Designing a nanobody against a Solimonas acyltransferase

The target is an acyltransferase from Solimonas, or possibly one domain of it: MVDARDPDAGRTGLTPPATALYGHAEYTQTALKLITRTHLRLCLFSPELDRRVWGHPGLVELLRAFALRSAHAEIRILVHRPQRIAQASHRLVELARRLPSRIRIREVSEERRSFLEEYVIGDELAVLRKRRHDDAEAQWYDHAPMEARRLRRRFDALWDESLPARELAELRI

The starting binder is a nanobody: QVQLVESGGALVQPGGSLRLSCAASGFTLSDAINRWYRQAPGKEREWVAGMGIDPSLTSYEDSVKGRFTISRDDARNTVYLQMNSLKPEDTAVYYCNVGLDPQYWGQGTQVTVSS

Modelled complex:
Amino acid sequence: MVDARDPDAGRTGLTPPATALYGHAEYTQTALKLITRTHLRLCLFSPELDRRVWGHPGLVELLRAFALRSAHAEIRILVHRPQRIAQASHRLVELARRLPSRIRIREVSEERRSFLEEYVIGDELAVLRKRRHDDAEAQWYDHAPMEARRLRRRFDALWDESLPARELAELRI
Amino acid sequence: QVQLVESGGALVQPGGSLRLSCAASGFTLSDAINRWYRQAPGKEREWVAGMGIDPSLTSYEDSVKGRFTISRDDARNTVYLQMNSLKPEDTAVYYCNVGLDPQYWGQGTQVTVSS
């Protein structure tokens, strides 16, 4: 009988155990799961808005369906450098242009570009995160309302001081 | 009862190839993320490769990229790891894992790369 222990179980009793994910494939698949479970508000802090993940066609279609589910559904996205993202087409950016009241993208200030993490929050319940946005490893918190609320407050503070990502709102090829 | 049974481990020379198999029963692999891990003597277990529910979503640890390929045969409920251009540092017990909630592990299959 092989040991079924989760190798990524946390070492402290102060934080709920996270499930470790490795590589963009597991991360993308788990992002799809988080979006499917989100009903009202999705918050994404993604410095580079990695198009392999956030430009994935199936993921963008789920975000479209979520954004159109009700008048109260919304998606908020924080990025570092919209001009770098704008250098090539991006399916989520294109969707945001078509649904500007539902999907809003803001640029953090230069001082906040030292925040290299990435995280996604679904309805203050589920969290998907990377310590650094370019890490292969990510953490999945399937149901962690305390962690989700903590990150949501951090996200909201950054959101309130950030400006619309002007380069992403312009029509580009 | 969920069971994962790895097979295909062998002794091979450097530069050789092997294909590992992980046959699942009591669980449908296409409903979950499928992974391969390995553990070399005296080292911690490390992630090697992963496949999402969508089999086109694959990712690999840097040292195996371009040499290893994960794939799945849904009709046989089996996930594979094709290992090419094997090196002595690939010597390890290889484990199949499915997850996430809950996670299941196989017993492992030994791969030894030695001249």
């Amino acid at each position: 009988m092989v040991d079924a222990r989760d190798p990524d179980a946390g070492r402290t009793g102060l934080t709920p155990p996270a499930t470790a994910l490795y590589g963009h494939a597991e991360y993308t698949q788990t992002a799809l799961k988080l979006i499917t479970r989100t009903h009202l508000r999705l918050c994404l802090f993604s410095p580079e808005l990695d198009r392999r993940v956030w430009g994935h066609p199936g993921l963008v279609e789920l975000l479209r369906a979520f954004a159109l589910r009700s008048a109260h559904a919304e998606i908020r996205i924080l990025v570092h450098r919209p001009q770098r993202i704008a250098q090539a087409s991006h399916r989520l950016v294109e969707l945001a242009r078509r649904l500007p009241s539902r999907i809003r993208i803001r640029e953090v200030s230069e001082e906040r570009r030292s925040f290299l993490e990435e995280y996604v929050i679904g309805d203050e319940l589920a969290v998907l995160r990377k310590r650094r946005h370019d890490d292969a490893e990510a953490q999945w918190y399937d149901h962690a309302p305390m962690e989700a609320r903590r990150l949501r407050r951090r996200f909201d503070a950054l959101w309130d001081e950030s400006l619309p990502a002007r380069e992403l709102a312009e029509l580009r090829i | 009862q969920v069971q994962l049974v790895e097979s295909g481990g062998a002794l091979v020379q450097p530069g050789g190839s092997l294909r590992l198999s992980c046959a699942a029963s009591g669980f449908t692999l296409s409903d979950a993320i499928n992974r391969w891990y390995r553990q070399a003597p005296g080292k911690e277990r490390e992630w090697v490769a992963g496949m999402g529910i969508d089999p086109s979503l694959t990712s690999y640890e840097d040292s195996v990229k371009g040499r290893f390929t994960i794939s799945r045969d849904d009709a046989r409920n089996t996930v594979y790891l094709q290992m090419n251009s094997l090196k002595p540092e690939d010597t390890a017990v290889y484990y199949c894992n499915v997850g996430l909630d809950p996670q299941y592990w196989g017993q492992g299959t030994q791969v030894t790369v030695s001249s």

The site centres on a target helix carrying His24, Ala25, Glu26, Thr28, Gln29 and Leu32. The stretch from Ala20 to Gly23 leads into it, and Arg52, His56 and Ala136 lie nearby. Residues are numbered sequentially along each chain, not by an antibody scheme.

All structures and binding outcomes here are computed predictions, not measurements. Each variant is built on the best design so far, called the template, and compared with it.

1. What does G52A+I53L+L100P do? In CDR2, Gly52 grazes target Gln29, while Ile53 rests against it and makes a backbone hydrogen bond to it. Leu100 in CDR3 touches target Thr19, Leu21 and Trp140. The modelled interface improves, and the variant becomes the template. The pose shifts, Ala52 meets target Ala25 and Gln29, and Pro100 keeps only Thr19. The added CDR2 packing may outweigh losses elsewhere, though no substitution is tested alone.

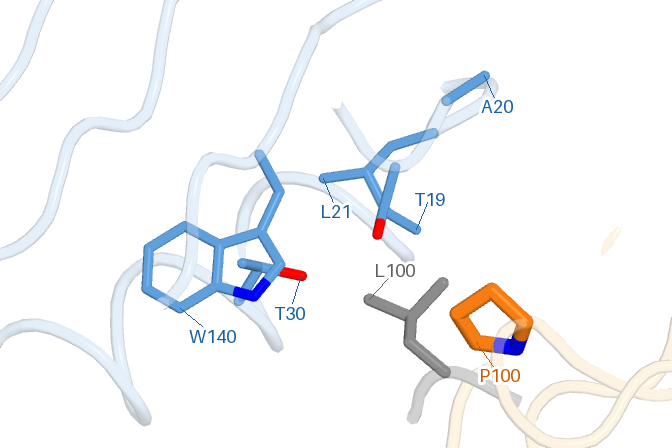
L100P near target Thr19, Leu21 and Trp140, with the old side chain gray, the new one orange and target residues blue. These views use one predicted model apiece and draw its polar contacts as dashes; the discussion ignores those that don't recur across predictions.

2. How does I33N fare, given that Ile33 in CDR1 lies against target Glu26? It ranks higher and is carried forward. Asn33 hydrogen bonds to target Glu26 and Gln29, and binder Arg35 and Tyr37 gain contact with target Tyr22. An amide probably suits these polar neighbours better than a hydrocarbon does.

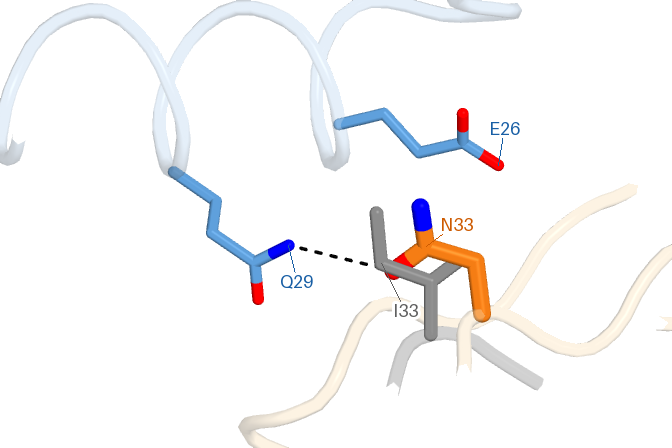
I33N beside target Glu26 and Gln29.

3. What about N33S+D54E+L57I? Binder Asn33 makes those hydrogen bonds, Asp54 brushes target Gln29, and Leu57 sits on target Ala25. The variant ranks far lower, with no reliable binding pose. Serine may be too short to replace the amide, but either CDR2 substitution could also be responsible.

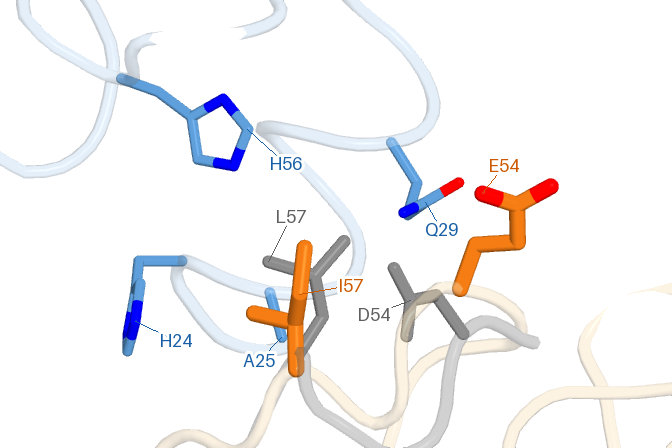
L57I and D54E with target His24, Ala25, Gln29 and His56.

4. Does L53I+T58N change things? The backbones of binder Leu53 and Thr58 hydrogen bond to target Gln29 and His24 respectively, and Leu53 also packs against Gln29. The modelled interface deteriorates. Ile53 keeps its bond but loses the packing, and Asn58 merely skims target Ala25. A new backbone bond from binder Asp54 to Gln29 apparently fails to compensate.

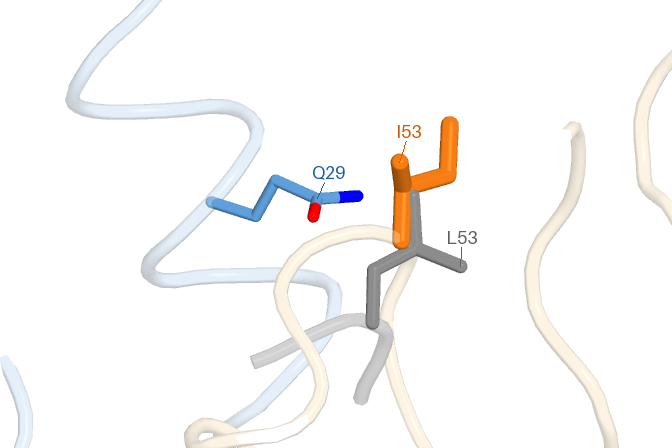
L53I beside target Gln29.

5. Where does L53F+L57I+T58A land? It replaces binder residues touching target Gln29, Ala25 and His24 respectively. It ranks far below the template. The nanobody cannot be placed with confidence, so there are no contacts to explain the result.

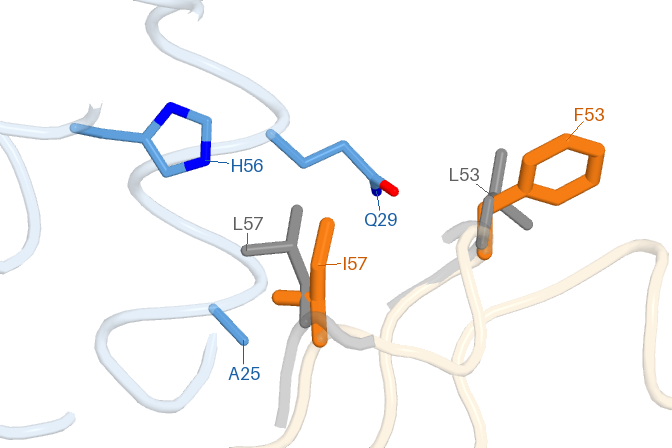
L57I and L53F laid onto the template's pose, near target Ala25, Gln29 and His56.

6. What happens with A52V, where binder Ala52 nestles against target Ala25 and Gln29? The modelled interface deteriorates sharply. Val52 adds contact with target Glu26, but binder Asn33 loses its hydrogen bond to Glu26, Leu53 its bond to Gln29, and Arg35 its packing against target Tyr22. In this template, the extra bulk seems to unsettle the neighbours.

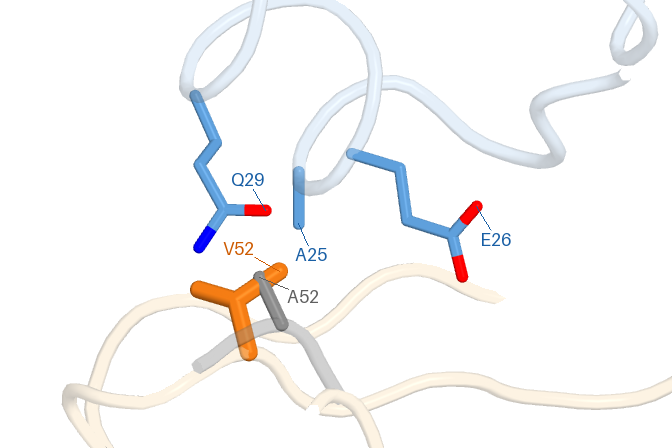
A52V among target Ala25, Glu26 and Gln29.

7. How about A52S+T58W+S59M? Binder Ala52 and Thr58 touch the helix, while Ser59 lies along target Gly23 to Ala25 and hydrogen bonds to the Ala25 backbone. The variant ranks much lower and has no dependable pose. Methionine cannot replace the serine hydroxyl, which is one plausible cause among several.

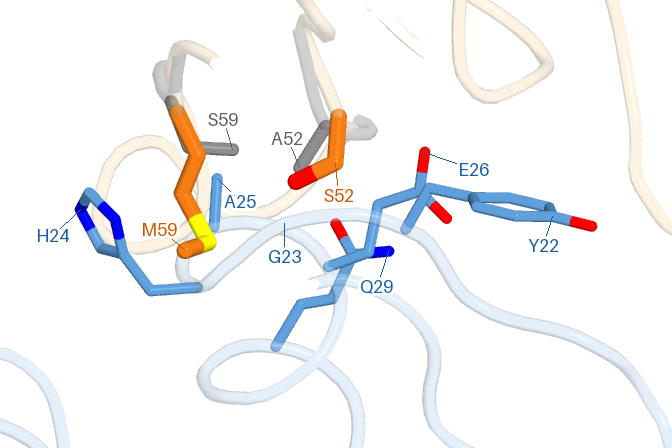
S59M and A52S overlaid on the template's pose, with target Tyr22 through Glu26 and Gln29.

8. What comes of L53I+L57Y, which replaces the binder leucines resting on target Gln29 and Ala25? The modelled interface deteriorates badly. Tyr57 reaches target Thr28 and His56 as well, but Ile53 nearly leaves Gln29, and binder Asn33 loses its bond to that residue. The looser hold on Gln29 probably costs more than the ring adds.

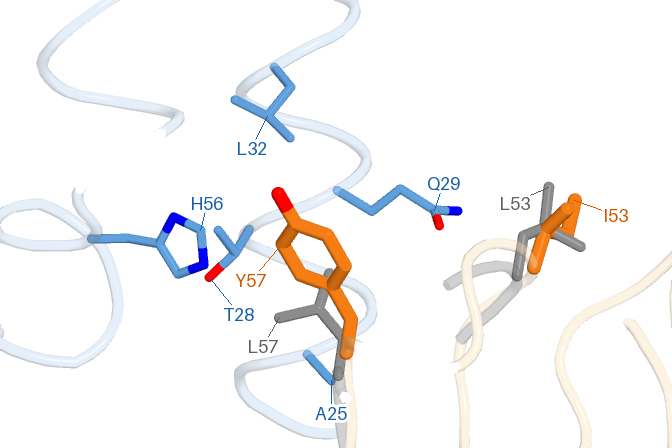
L57Y and L53I with target Ala25, Thr28, Gln29 and His56.

9. And A52V+D54T+G99P? Binder Ala52 touches target Ala25 and Gln29, Asp54 grazes Gln29, and Gly99 in CDR3 has no steady partner. This variant ranks higher and becomes the template. Val52 adds target Glu26, Pro99 brushes it, and the Thr54 backbone bonds to Gln29. Binder Pro55 now settles against target Gln29, Leu32 and His56, although Asn33 lets go of Glu26. Since valine alone ranks far lower, one or both companion substitutions probably help the loops accommodate it.

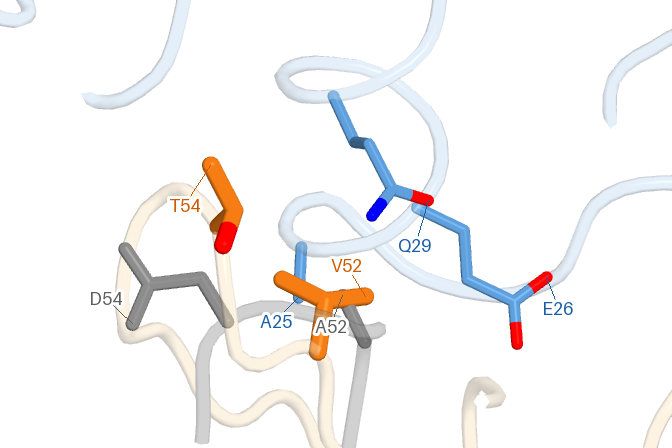
A52V and D54T beside target Ala25, Glu26 and Gln29.

10. What does N33K+L57Y+S59D bring? Binder Asn33 bonds to target Gln29, Leu57 now spans target Ala25, Thr28 and His56, and Ser59 bonds to the Ala25 backbone. The result ranks far lower, without a credible pose. New charges at two hydrogen bonding positions may be to blame, as may the larger ring.

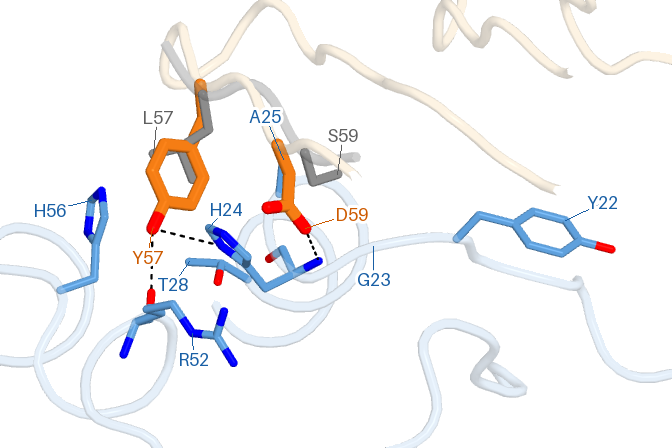
L57Y and S59D near target His24, Ala25, Thr28, Arg52 and His56.

11. How does R35D+L57F+P100L compare? Arg35 in CDR1 forms a salt bridge with target Glu26, bonds to the Ala20 backbone and leans on Tyr22. Binder Leu57 lies on the helix, and Pro100 skims target Thr19. The variant ranks much lower, and its placement is uncertain. Aspartate would be expected to repel Glu26, though its effect is not isolated.

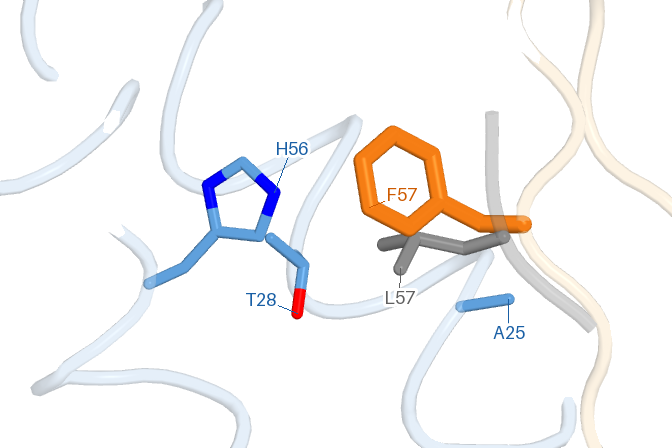
L57F laid onto the template's pose, with target Ala25, Thr28 and His56.

12. What follows from R35I+P55L+P100L? Alongside binder Arg35 and Pro100, it changes Pro55, which touches target Gln29, Leu32 and His56. The modelled interface deteriorates greatly, leaving no clear pose. Isoleucine cannot make arginine's polar bonds, and losing Pro55 may also loosen CDR2.

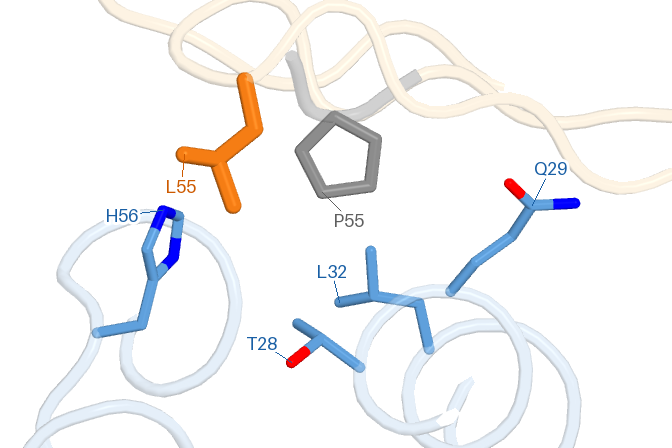
P55L with target Thr28, Gln29, Leu32 and His56.

13. What does R35L do alone, replacing the binder's link to target Ala20, Tyr22 and Glu26? It ranks far lower, and no trustworthy pose emerges. This single substitution is enough, most likely because leucine offers neither the charge nor the hydrogen bond donors of arginine.

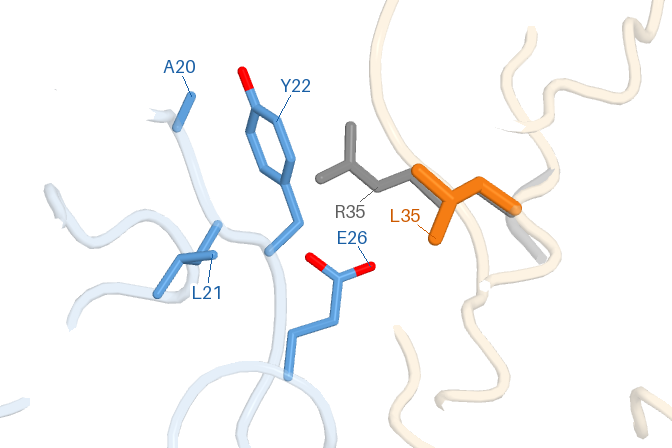
R35L overlaid on the template's pose, near target Ala20, Tyr22 and Glu26.

14. Where does V52F+L57S+S59R fall? All three binder residues surround target Ala25, with Val52 also touching Glu26 and Gln29. The variant ranks far below the template and finds no convincing pose. Phenylalanine and arginine may be too large this close to the helix, while serine offers less packing surface than leucine.

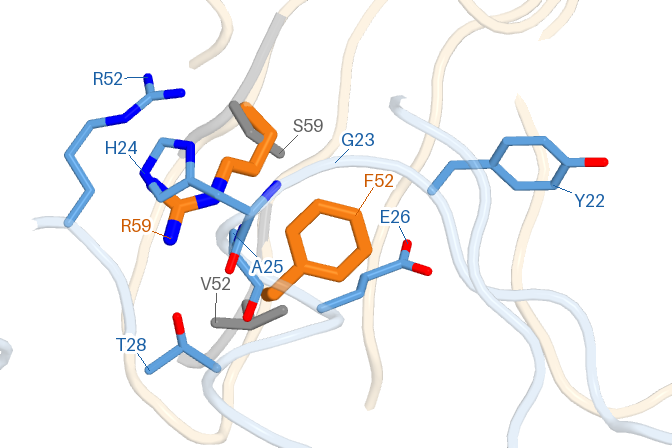
S59R and V52F laid onto the template's pose, with target Tyr22 through Glu26, Thr28 and Arg52.

15. What about N33L+P55N? Binder Asn33 hydrogen bonds to target Gln29, and Pro55 rests on Gln29, Leu32 and His56. The modelled interface deteriorates steeply, with no settled pose. Both substitutions plausibly mismatch their surroundings, putting a hydrocarbon at a polar contact and an amide at a partly hydrophobic one.

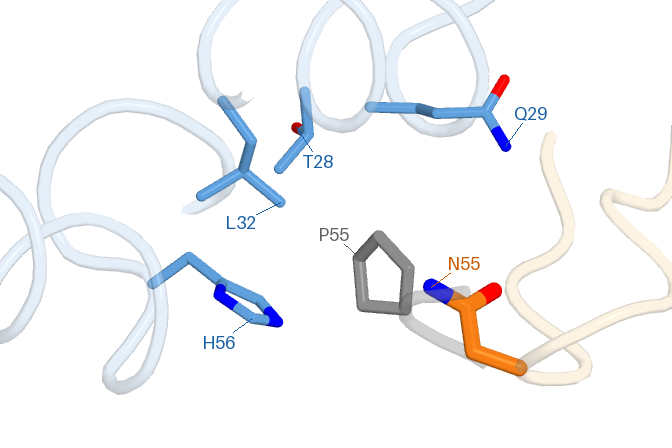
P55N overlaid on the template's pose, near target Gln29, Leu32 and His56.

16. How does T54H+L57Y turn out? Binder Thr54 bonds through its backbone to target Gln29, and Leu57 covers target Ala25, Thr28 and His56. It ranks much lower and cannot be reliably positioned. Every variant with an aromatic ring at binder position 57 fares poorly, which suggests a bad fit, but each carries other substitutions too.

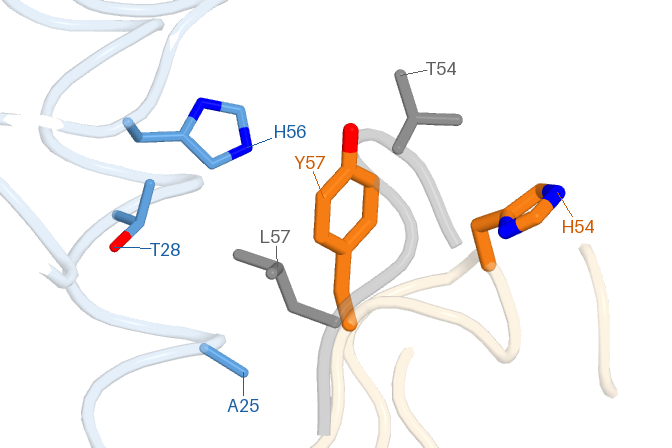
L57Y and T54H laid onto the template's pose, with target Ala25, Thr28 and His56.

17. What is the effect of R35K+P55M? Binder Arg35 pairs with target Glu26, and Pro55 sits by target Leu32. The variant ranks far lower, its pose unresolved. Lysine keeps the charge, so arginine's reach and hydrogen bonding, proline's rigid ring, or both seem to matter.

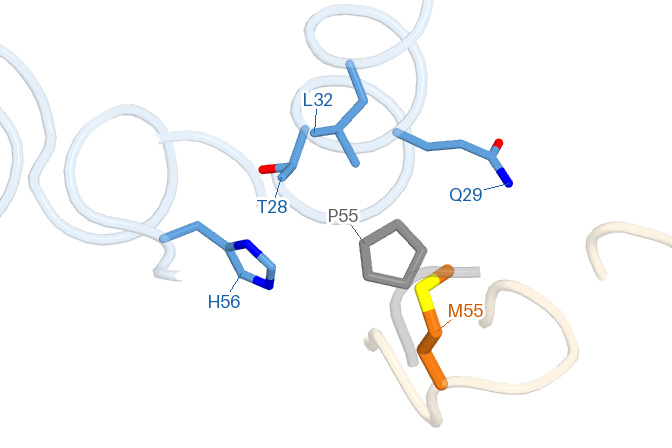
P55M overlaid on the template's pose, beside target Thr28, Gln29, Leu32 and His56.

18. Does L53V+Q103D make a difference? In this template, neither Leu53 in CDR2 nor Gln103 in CDR3 keeps steady contact with the target. The variant ranks higher and is kept. Neither new residue makes steady contact either, so the contacts do not explain the gain.

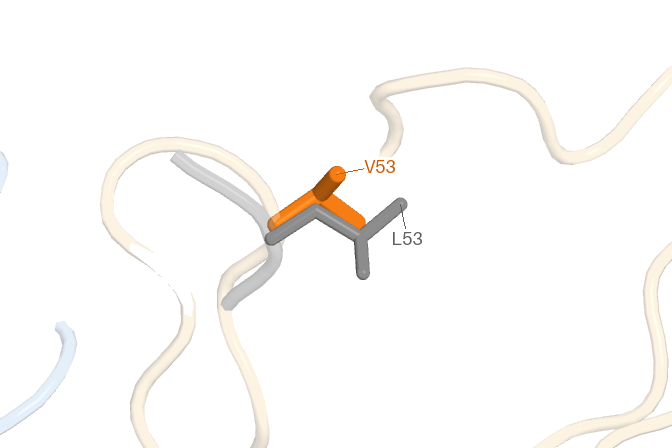
L53V, with no target residue close enough to be drawn.

Variant 18 is the best design overall. It ranks far higher than the start and has a confidently predicted interface. It carries I33N+G52V+I53V+D54T+G99P+L100P+Q103D: QVQLVESGGALVQPGGSLRLSCAASGFTLSDANNRWYRQAPGKEREWVAGMVVTPSLTSYEDSVKGRFTISRDDARNTVYLQMNSLKPEDTAVYYCNVPPDPDYWGQGTQVTVSS

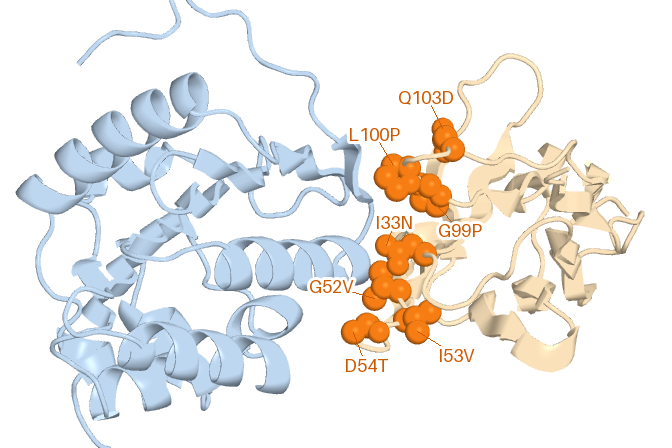
The final complex, with the target pale blue, the binder pale orange and side chains that differ from the start as orange spheres.

For this target, the predictions favor a polar CDR1. Binder Arg35 ties together target Glu26, Tyr22 and the Ala20 backbone, while Asn33 offers an amide to target Gln29. Single substitutions support both choices. Nearby, framework Trp47 covers target Tyr22, Gly23 and Ala136.

Along the helix, they favor a closely fitting CDR2: nonpolar Val52, Pro55 and Leu57, a backbone hydrogen bond from Thr54 to target Gln29, and a small Ser59 that bonds to the backbone of target Ala25. Val52 depends on its context, and is favored only when it arrives with D54T+G99P.

The predictions argue against replacing binder Arg35. They also disfavor replacing Pro55, putting aromatic rings at binder positions 52 or 57, and adding bulk or charge at 59, although those lessons rest on variants with several substitutions at once.